Client: The target is 5-hydroxyisourate hydrolase from Alphaproteobacteria, an enzyme of urate breakdown; the sequence in hand may be one domain of it.
Target sequence: MSGRLTTHVLDTSIGFPAEGIRIALYSMENSDKNFIKELTTNSDGRTDQNLLNSEEFFFGHFELNFHVGEYLKSNINNFPNLQGLLYDVIPIKFTIFSDRNYHIPLLLSPFGYSTYLGS
The binder to improve is a 68-residue minibinder.
Starting binder sequence: DERIERTIRYIMEMLRDQVRDQYGDSDADSVKIASYVFDDDGNAILTINVYYRGEFVDQFTFIIPKQQ

In silico complex, binder last:
């Protein structure tokens, strides 16, 4: 297949990419969660490898786990009114049923997050 | 607000990259702000149109939370 899976983490509380976010990818099969890969965001908030490259690409049900708690904790001094962390791990479940590129970014702040399914 | 402006620039760059990946090229006109408003809680609500060769192909809405 020729499709790939990519991601990007942007810290909307400061308007810059989020470096150092661990991102774990799993496939889901019959309620089983099978680990595929874990990558960490670089200084551009991207990963240096694709989450799925063309040789790894397959159809199915997937989950991305964004480990944001350590990142948010390390920046907690920027938010003196924050009384503990709200987010720890942000799971995003999605499906791949077409051989095309998929982009699943995380727009992250301590106060809310969003994602969208790009291509 | 400088953080919001930076966030918007990164969002628009990310969307231009997606157009380039999907269609093979993109330019500054591939991504345009359709609306930019604040809700009653002070969150920025950003709606962006995506074009390829002048044709509308998609729209996205983003929420940039109010900073405390």
């Amino acid at each position: 297949m020729s499709g790939r899976l990519t991601t990007h983490v942007l810290d909307t509380s400061i308007g810059f990419p989020a470096e150092g976010i661990r991102i774990a990818l799993y496939s889901m099969e019959n309620s089983d969660k099978n680990f595929i890969k874990e990558l960490t965001t670089n200084s551009d908030g991207r990963t240096d490898q694709n989450l799925l490259n063309s040789e790894e690409f397959f159809f199915g049900h997937f989950e991305l786990n964004f480990h944001v708690g350590e990142y948010l904790k390390s920046n907690i001094n920027n938010f003196p009114n924050l009384q503990g962390l709200l987010y720890d791990v942000i799971p995003i479940k999605f499906t791949i049923f077409s051989d095309r590129n998929y982009h699943i970014p995380l727009l992250l702040s301590p106060f809310g997050y969003s994602t969208y399914l790009g291509s | 607000d400088e953080r919001i402006e930076r966030t918007i620039r990164y969002i628009m760059e990310m969307l231009r990259d997606q157009v380039r990946d999907q269609y093979g090229d993109s330019d500054a006109d591939s991504v345009k702000i359709a609306s930019y408003v604040f809700d009653d809680d002070g969150n920025a609500i950003l709606t962006i149109n995506v074009y390829y060769r002048g044709e509308f192909v998609d729209q996205f809405t983003f929420i940039i939370p109010k900073q405390q």
What does the binding site look like, and how does the starting design sit on it?

Consultant: The site mixes greasy and polar surface. Target L10, F16, P17, L107 and Y116 offer hydrophobic contact, target R4 and R46 carry positive charge, and the backbone around target T12 to G15 offers hydrogen bonds. The binder meets it with helix 1, strand 3 and its C-terminal loop. Everything here, poses and verdicts alike, is a structure prediction model's opinion of the interface; no laboratory has measured any of it. The starting design is the first baseline, and a mutant replaces it only if it is predicted to be better.

Client: Start with R3E/Q22R, both on helix 1. What happens?

Consultant: This mutant is predicted to be harmful, so the baseline stays. Binder R3 hydrogen-bonds to the backbone of target T12 and lies against S13 and I14, while binder Q22 hydrogen-bonds to target S119. The model places neither new side chain confidently. Glutamate probably cannot replace arginine's long, hydrogen-bond-rich side chain, but the two edits are not separated.

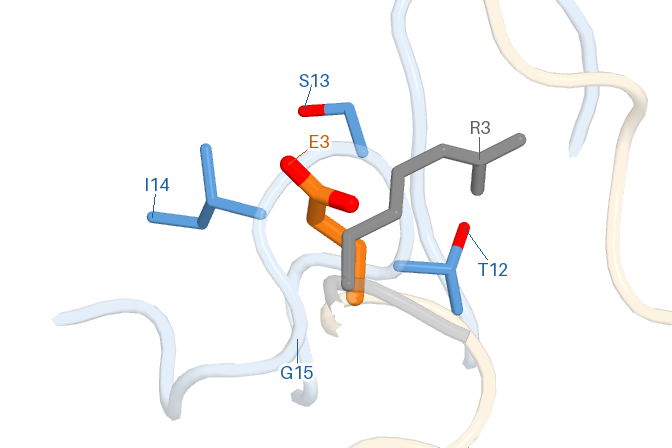
Binder edit R3E near target T12, S13, I14 and G15, with the old side chain gray, the new one orange and the target blue. Here and below, any dashes link polar atoms that lie close in one sampled model; the text goes by what most predictions agree on, which may be fewer bonds.

Client: What about Y10P/F62V, one edit on helix 1 and one on strand 3?

Consultant: Strongly harmful, by prediction; the baseline is unchanged. Binder Y10 covers target L10, G15, F16 and P17, and binder F62 rests against target L107 and Y116. Both edits remove an aromatic ring from a greasy area, and proline also tends to disrupt a helix. That likely explains the loss, though the mutant has no reliable pose to confirm it.

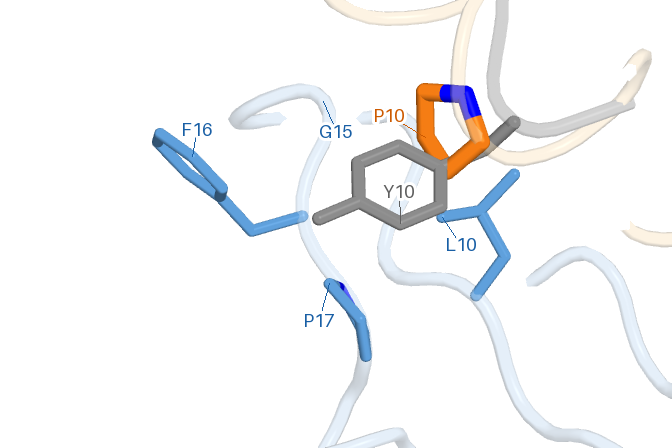
Binder edit Y10P, laid onto the earlier design's pose, near target L10, G15, F16 and P17.

Client: Next, T7D/D21S/F60Y: two helix edits and one on strand 3.

Consultant: The model expects severe harm, and the baseline holds. Before the edits, binder T7 touches target T12, D21 forms a salt bridge with target R4, and F60 packs against target Y116. Serine gives up the charge that pairs with R4, and tyrosine adds a polar group to a greasy contact. Either could contribute, but three edits arrive together and none has a dependable new position.

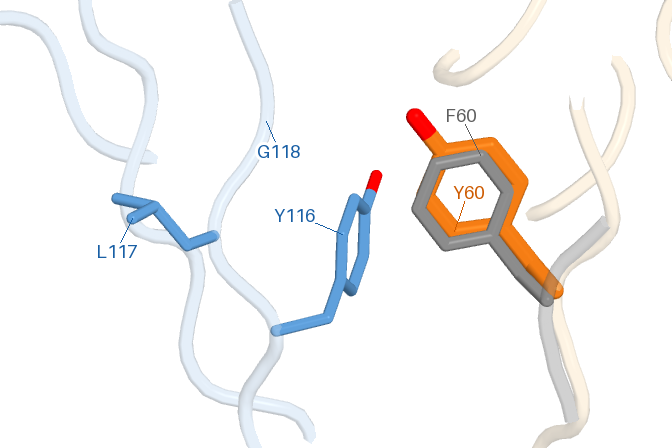
Binder edit F60Y, laid onto the earlier design's pose, near target Y116, L117 and G118.

Client: And R3S/Y10N?

Consultant: It is predicted to be harmful, though less drastically than the last one. The baseline remains. Binder R3 supplies the hydrogen bond to the T12 backbone, and Y10 the broad contact with target L10, G15, F16 and P17. Both replacements are smaller and polar, so the likely cost is lost reach at one position and lost greasy surface at the other. The new contacts are too uncertain to read.

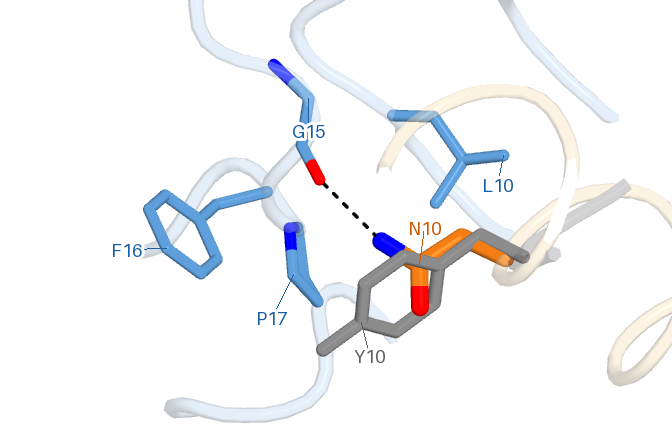
Binder edit Y10N near target L10, G15, F16 and P17.

Client: Now R6Y/Q22K/K66W, with K66 in the C-terminal loop.

Consultant: Badly harmful, according to the model, so nothing is carried forward. Binder R6 hydrogen-bonds to the backbone of target I14 and packs on G15 and F16; Q22 bonds to target S119; K66 only grazes target F111. Tyrosine lacks arginine's charge and flexible reach, which may matter most, but the triple edit leaves that unproven and the pose is unclear.

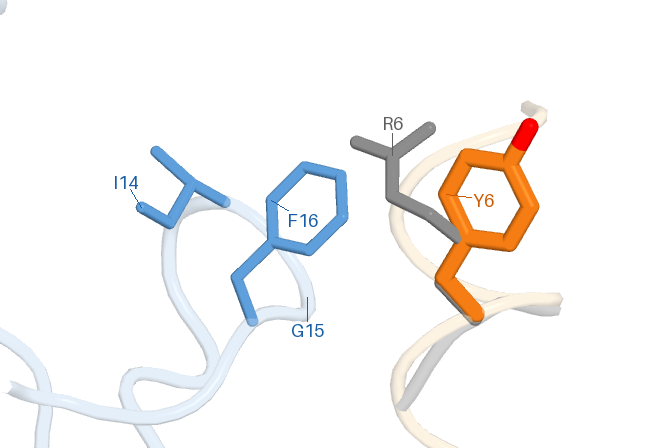
Binder edit R6Y, laid onto the earlier design's pose, near target I14, G15 and F16.

Client: Try Q22Y/F62Y/I64T, the last two on strand 3.

Consultant: This mutant is also predicted to be very harmful, and the baseline stands. Binder F62 sits on target L107 and Y116, Q22 bonds to target S119, and I64 makes only marginal contact with target T12. F62Y keeps a ring but brings a polar hydroxyl into greasy surroundings, a plausible cost. With no trustworthy pose, the share of each edit is unknown.

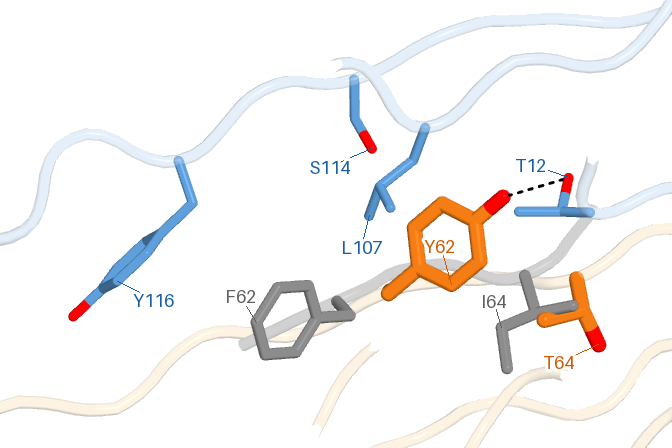
Binder edits F62Y and I64T near target T12, L107, S114 and Y116.

Client: What does T7S/Q67I do, on helix 1 and in the C-terminal loop?

Consultant: It is predicted to be helpful and becomes the new baseline. S7 still touches target T12 and now hydrogen-bonds to its backbone. Q67 used to bond to the backbone of target S13 and pack on F79; I67 drops that bond and packs on both F79 and F111. A greasy side chain plausibly suits those two aromatic residues better. Binder Q22 loses its bond to target S119, evidently a tolerable loss here. The two edits share the credit.

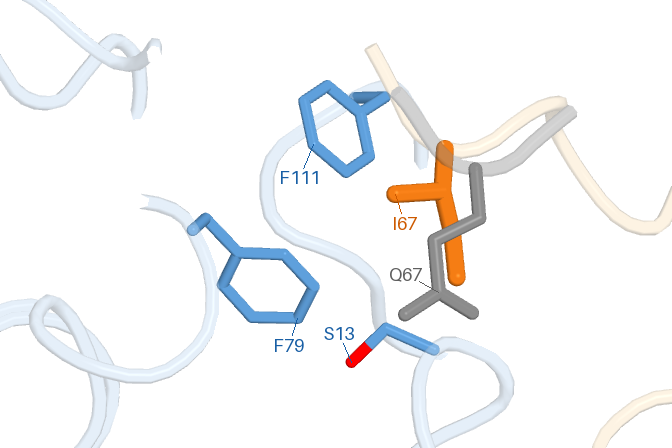
Binder edit Q67I near target S13, F79 and F111.

Client: On that baseline, Q22Y/F60W?

Consultant: A large predicted harm; S7 and I67 stay, these edits do not. Binder Q22 has no steady target contact at this point, whereas F60 packs on target Y116. Tryptophan is still aromatic but bulkier, so it may not fit the space phenylalanine fills. The model is unsure where either new side chain goes, and Q22Y could also be at fault.

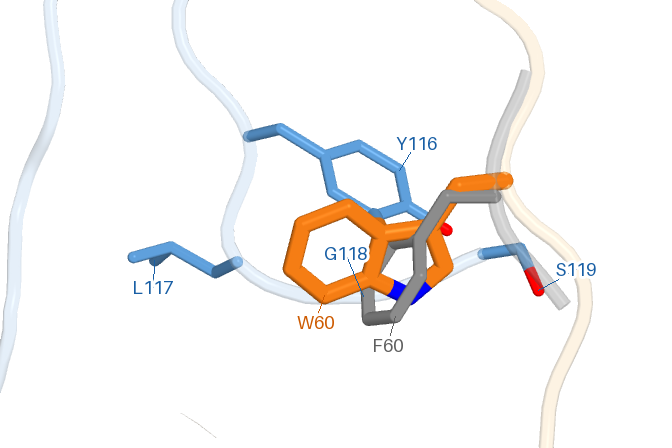
Binder edit F60W near target Y116, L117, G118 and S119.

Client: Y10L/I11W/K66A?

Consultant: Greatly harmful, the model predicts, so the baseline is kept. Binder Y10 spans target L10, G15, F16 and P17, its neighbor I11 packs on target L10 and L107, and K66 scarcely reaches F111. Leucine is greasy but lacks the aromatic ring, while tryptophan is far larger than isoleucine. A mismatch in size is a fair guess, with no settled pose to test it.

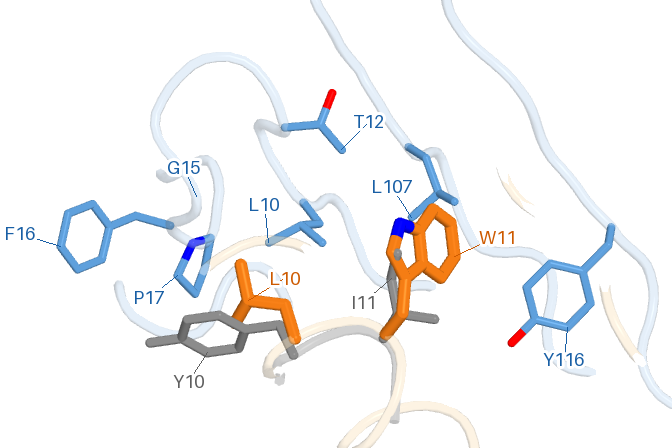
Binder edits Y10L and I11W, laid onto the earlier design's pose, near target L10, T12, G15, F16, P17, L107 and Y116.

Client: Consider R3K/M14D, both on helix 1.

Consultant: Predicted to be harmful; the baseline does not move. This one has readable contacts. K3 keeps the positive charge but loses the bond to the T12 backbone and the contact with S13. D14 replaces methionine's packing on target H8, P105 and Y116 with hydrogen bonds to H8, H103 and Y116 and a salt bridge to R46. Yet binder Q18 lets go of Y116 and I67 leaves F79. Burying a charge where a greasy side chain sat may cost more than the new polar contacts return.

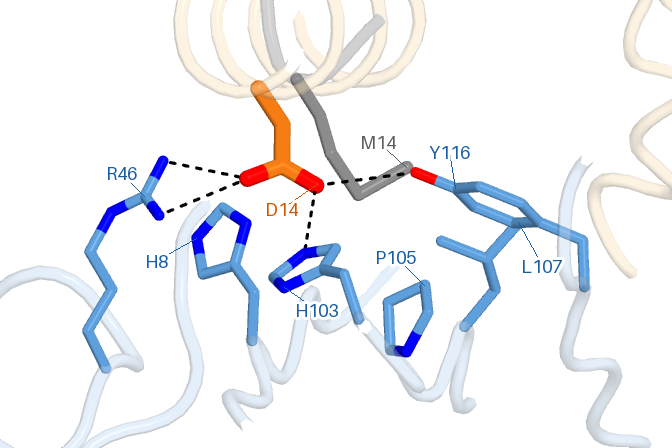
Binder edit M14D near target H8, R46, H103, P105, L107 and Y116.

Client: Then F62M/I63Y, neighbors on strand 3?

Consultant: Harmful in the predictions, and not adopted. M62 still packs on target L107 and Y116, and residue 63 makes only a fringe contact with target S114 before and after. The visible losses lie elsewhere: binder Q18 loses its hydrogen bond to Y116, and P65 its contact with S109. Methionine is greasy but not aromatic, which may weaken the fit, though the contacts explain this result only in part.

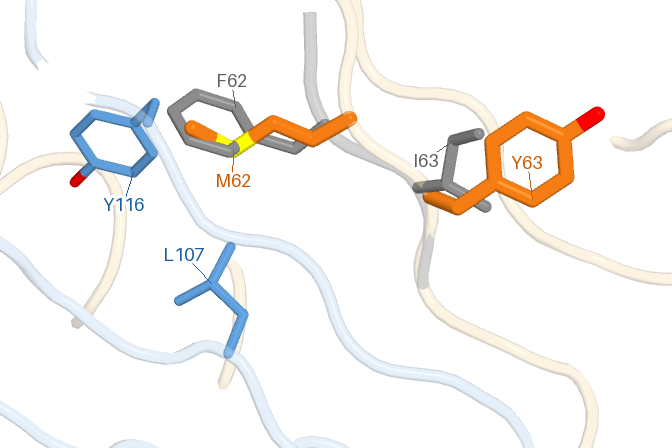
Binder edits F62M and I63Y near target L107 and Y116.

Client: Q18D/D21S, facing the target's loops?

Consultant: This mutant is predicted to be helpful, and it is the new baseline. D18 keeps the bond to target Y116, gives up H103, and gains contact with G118 and S119 plus a bond to the S119 backbone. S21 trades the salt bridge with R4 for a hydrogen bond, keeps its bond to N101, and adds one to the S119 backbone. Binder Q22 also regains S119. Short polar side chains seem to suit this loop. D21S appeared earlier in a failing mutant, so its company matters.

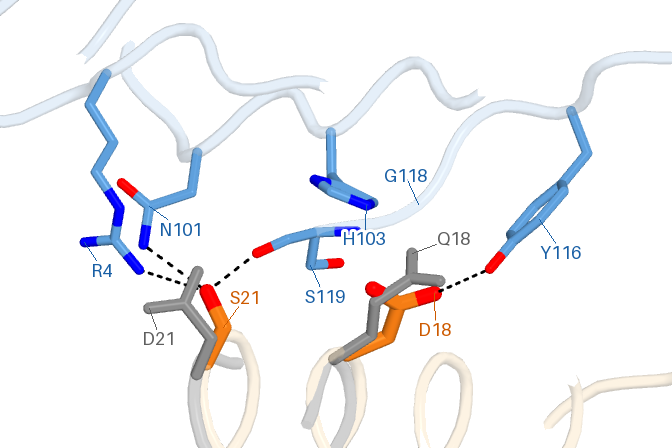
Binder edits Q18D and D21S near target R4, N101, H103, Y116, G118 and S119.

Client: D18E/I67Q, which lengthens the new acid and restores the original residue at 67?

Consultant: Severely harmful, by prediction, so D18 and I67 remain. D18 bonds to target Y116 and the S119 backbone, and I67 packs on target F79 and F111. Glutamate has the same charge but is longer, and glutamine is polar where isoleucine is greasy. Either change could hurt; the pose is too uncertain to divide the blame.

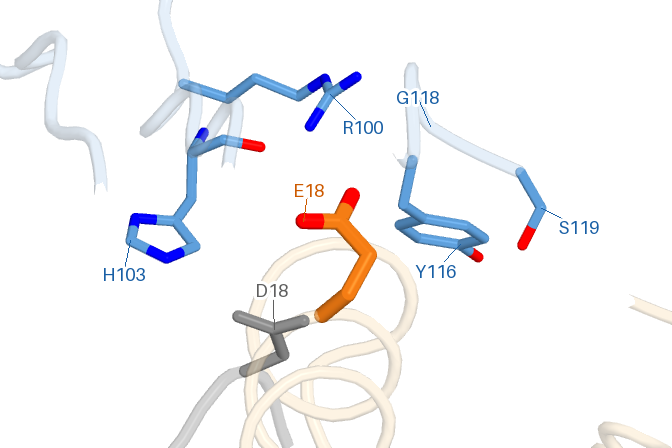
Binder edit D18E near target R100, H103, Y116, G118 and S119.

Client: L15F/F62L?

Consultant: The model rates this pair far worse than the baseline, a strongly harmful result. F15 still packs on target Y116, as L15 does. L62 keeps target L107 but loses Y116, and binder M14 loses Y116 too. A new bond from the backbone of S21 to target N101 does not make up for it. The missing aromatic ring at 62 is the likelier cause, though F15 is not cleared.

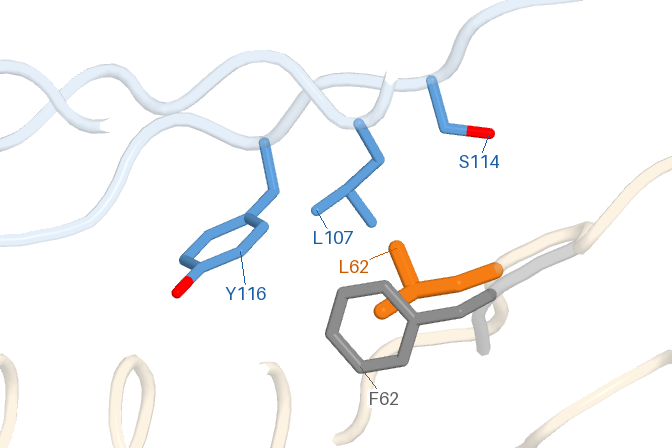
Binder edit F62L near target L107, S114 and Y116.

Client: R6Q/D17Y, both on helix 1?

Consultant: Very harmful, the model expects, and the baseline survives. Binder R6 now bonds to the backbone of target I14 and G15 and packs on G15 and F16; Q6 retains only the G15 packing. D17 holds a salt bridge with target R46, while Y17 merely brushes R4. Both edits discard a charge, and both lose contacts, so the harm probably has two sources.

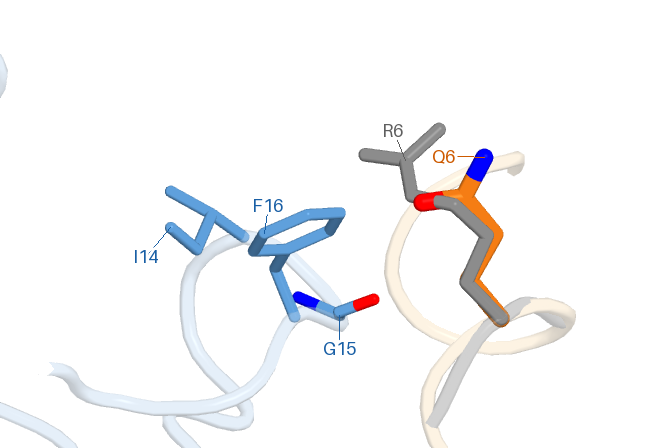
Binder edit R6Q near target I14, G15 and F16.

Client: I11M/F62L/I63M?

Consultant: Another result predicted to be highly harmful; none of the three is kept. Binder I11 packs on target L10 and L107, F62 on L107 and Y116, and I63 lies at the edge of S114. All the replacements are greasy, so hydrophobicity alone does not seem to be enough; shape probably counts. No confident placement exists to say which edit does the damage.

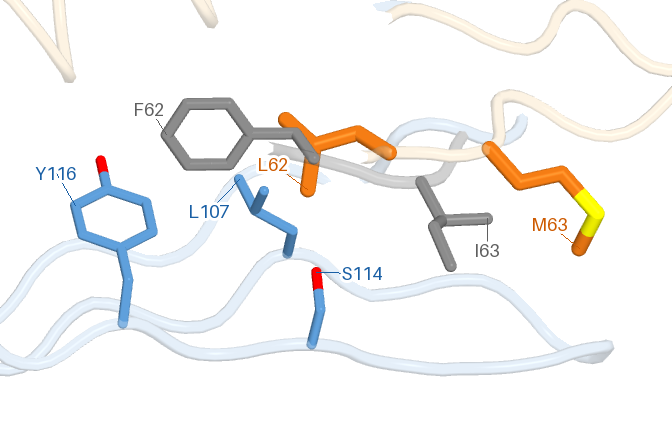
Binder edits F62L and I63M near target L107, S114 and Y116.

Client: R9G/D17E/A34D, with A34 on strand 1?

Consultant: Helpful, on the model's reading, and carried forward as the baseline. E17 keeps the salt bridge with target R46, and positions 9 and 34 have no steady target contact in either version. The one listed change is a loss: binder S21 no longer bonds to target R4. The contacts therefore do not explain the gain, and no single edit can claim it.

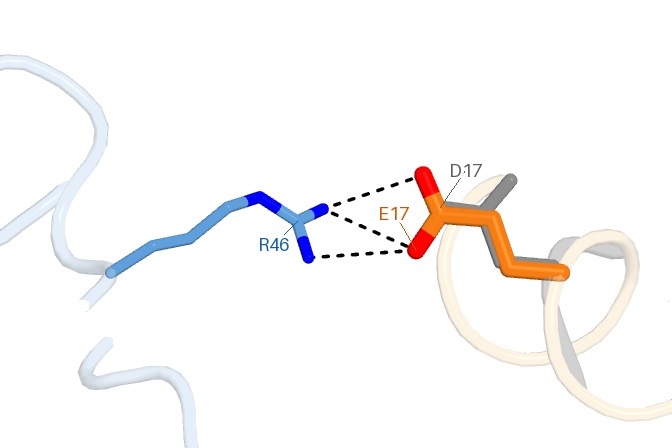
Binder edit D17E near target R46.

Client: And D25E/I33V, in a loop and on strand 1?

Consultant: Harmless: the mutant is predicted to be about equal to the baseline, which stays in place. Neither position steadily touches the target before or after, and both swaps are conservative, so little change is unsurprising.

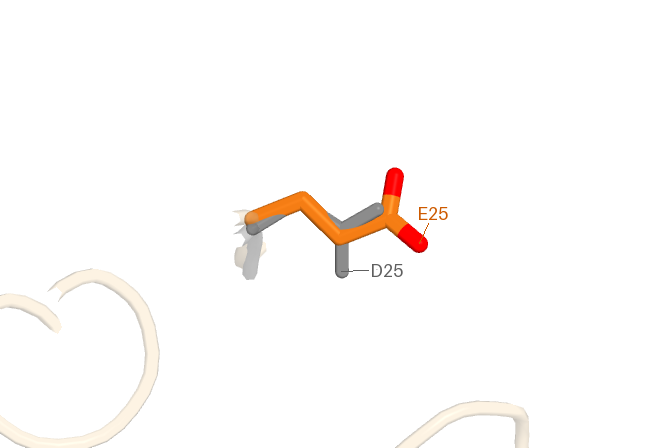
Binder edit D25E, with no target residue close enough to be drawn.

Client: Which design is best overall?

Consultant: The R9G/D17E/A34D mutant, which also carries T7S/Q67I and Q18D/D21S. It is predicted to be far better than the starting design, with a confident modelled interface.
Best design sequence: DERIERSIGYIMEMLREDVRSQYGDSDADSVKIDSYVFDDDGNAILTINVYYRGEFVDQFTFIIPKIQ

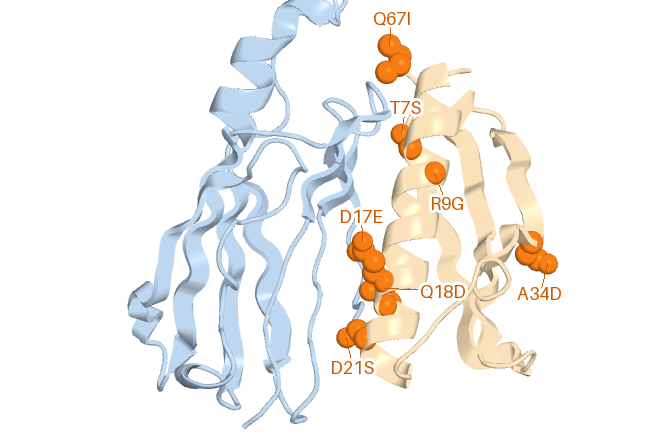
The whole final complex, with the target pale blue, the binder pale orange and the side chains that differ from the start as orange spheres.

Client: So what does this target want from a binder?

Consultant: The predictions favor a greasy core with a polar rim. In the core, they favor keeping Y10, I11, M14 and L15 on helix 1 and F60 and F62 on strand 3, against target L10, P17, L107, Y116 and their neighbors. Every replacement tried there sits in a losing mutant, including greasy ones, so matching size and shape seems to matter as well as hydrophobicity. Avoid a charge at 14.

At the rim, R3 and R6 reach the backbone of target T12 to G15, and no substitute tried at either does well, not even lysine at 3. An acid at 17 pairs with target R46, and aspartate and glutamate both serve. Short polar residues at 18 and 21 suit the loop around target S119, and glutamine at 22 looks safer than the lysine, arginine or tyrosine tried. A small residue at 7 fits beside T12, and a greasy one at 67 fits F79 and F111.

The doubt is that every mutant combines edits, so these are patterns, not isolated effects. Retesting the edits singly would show which ones matter.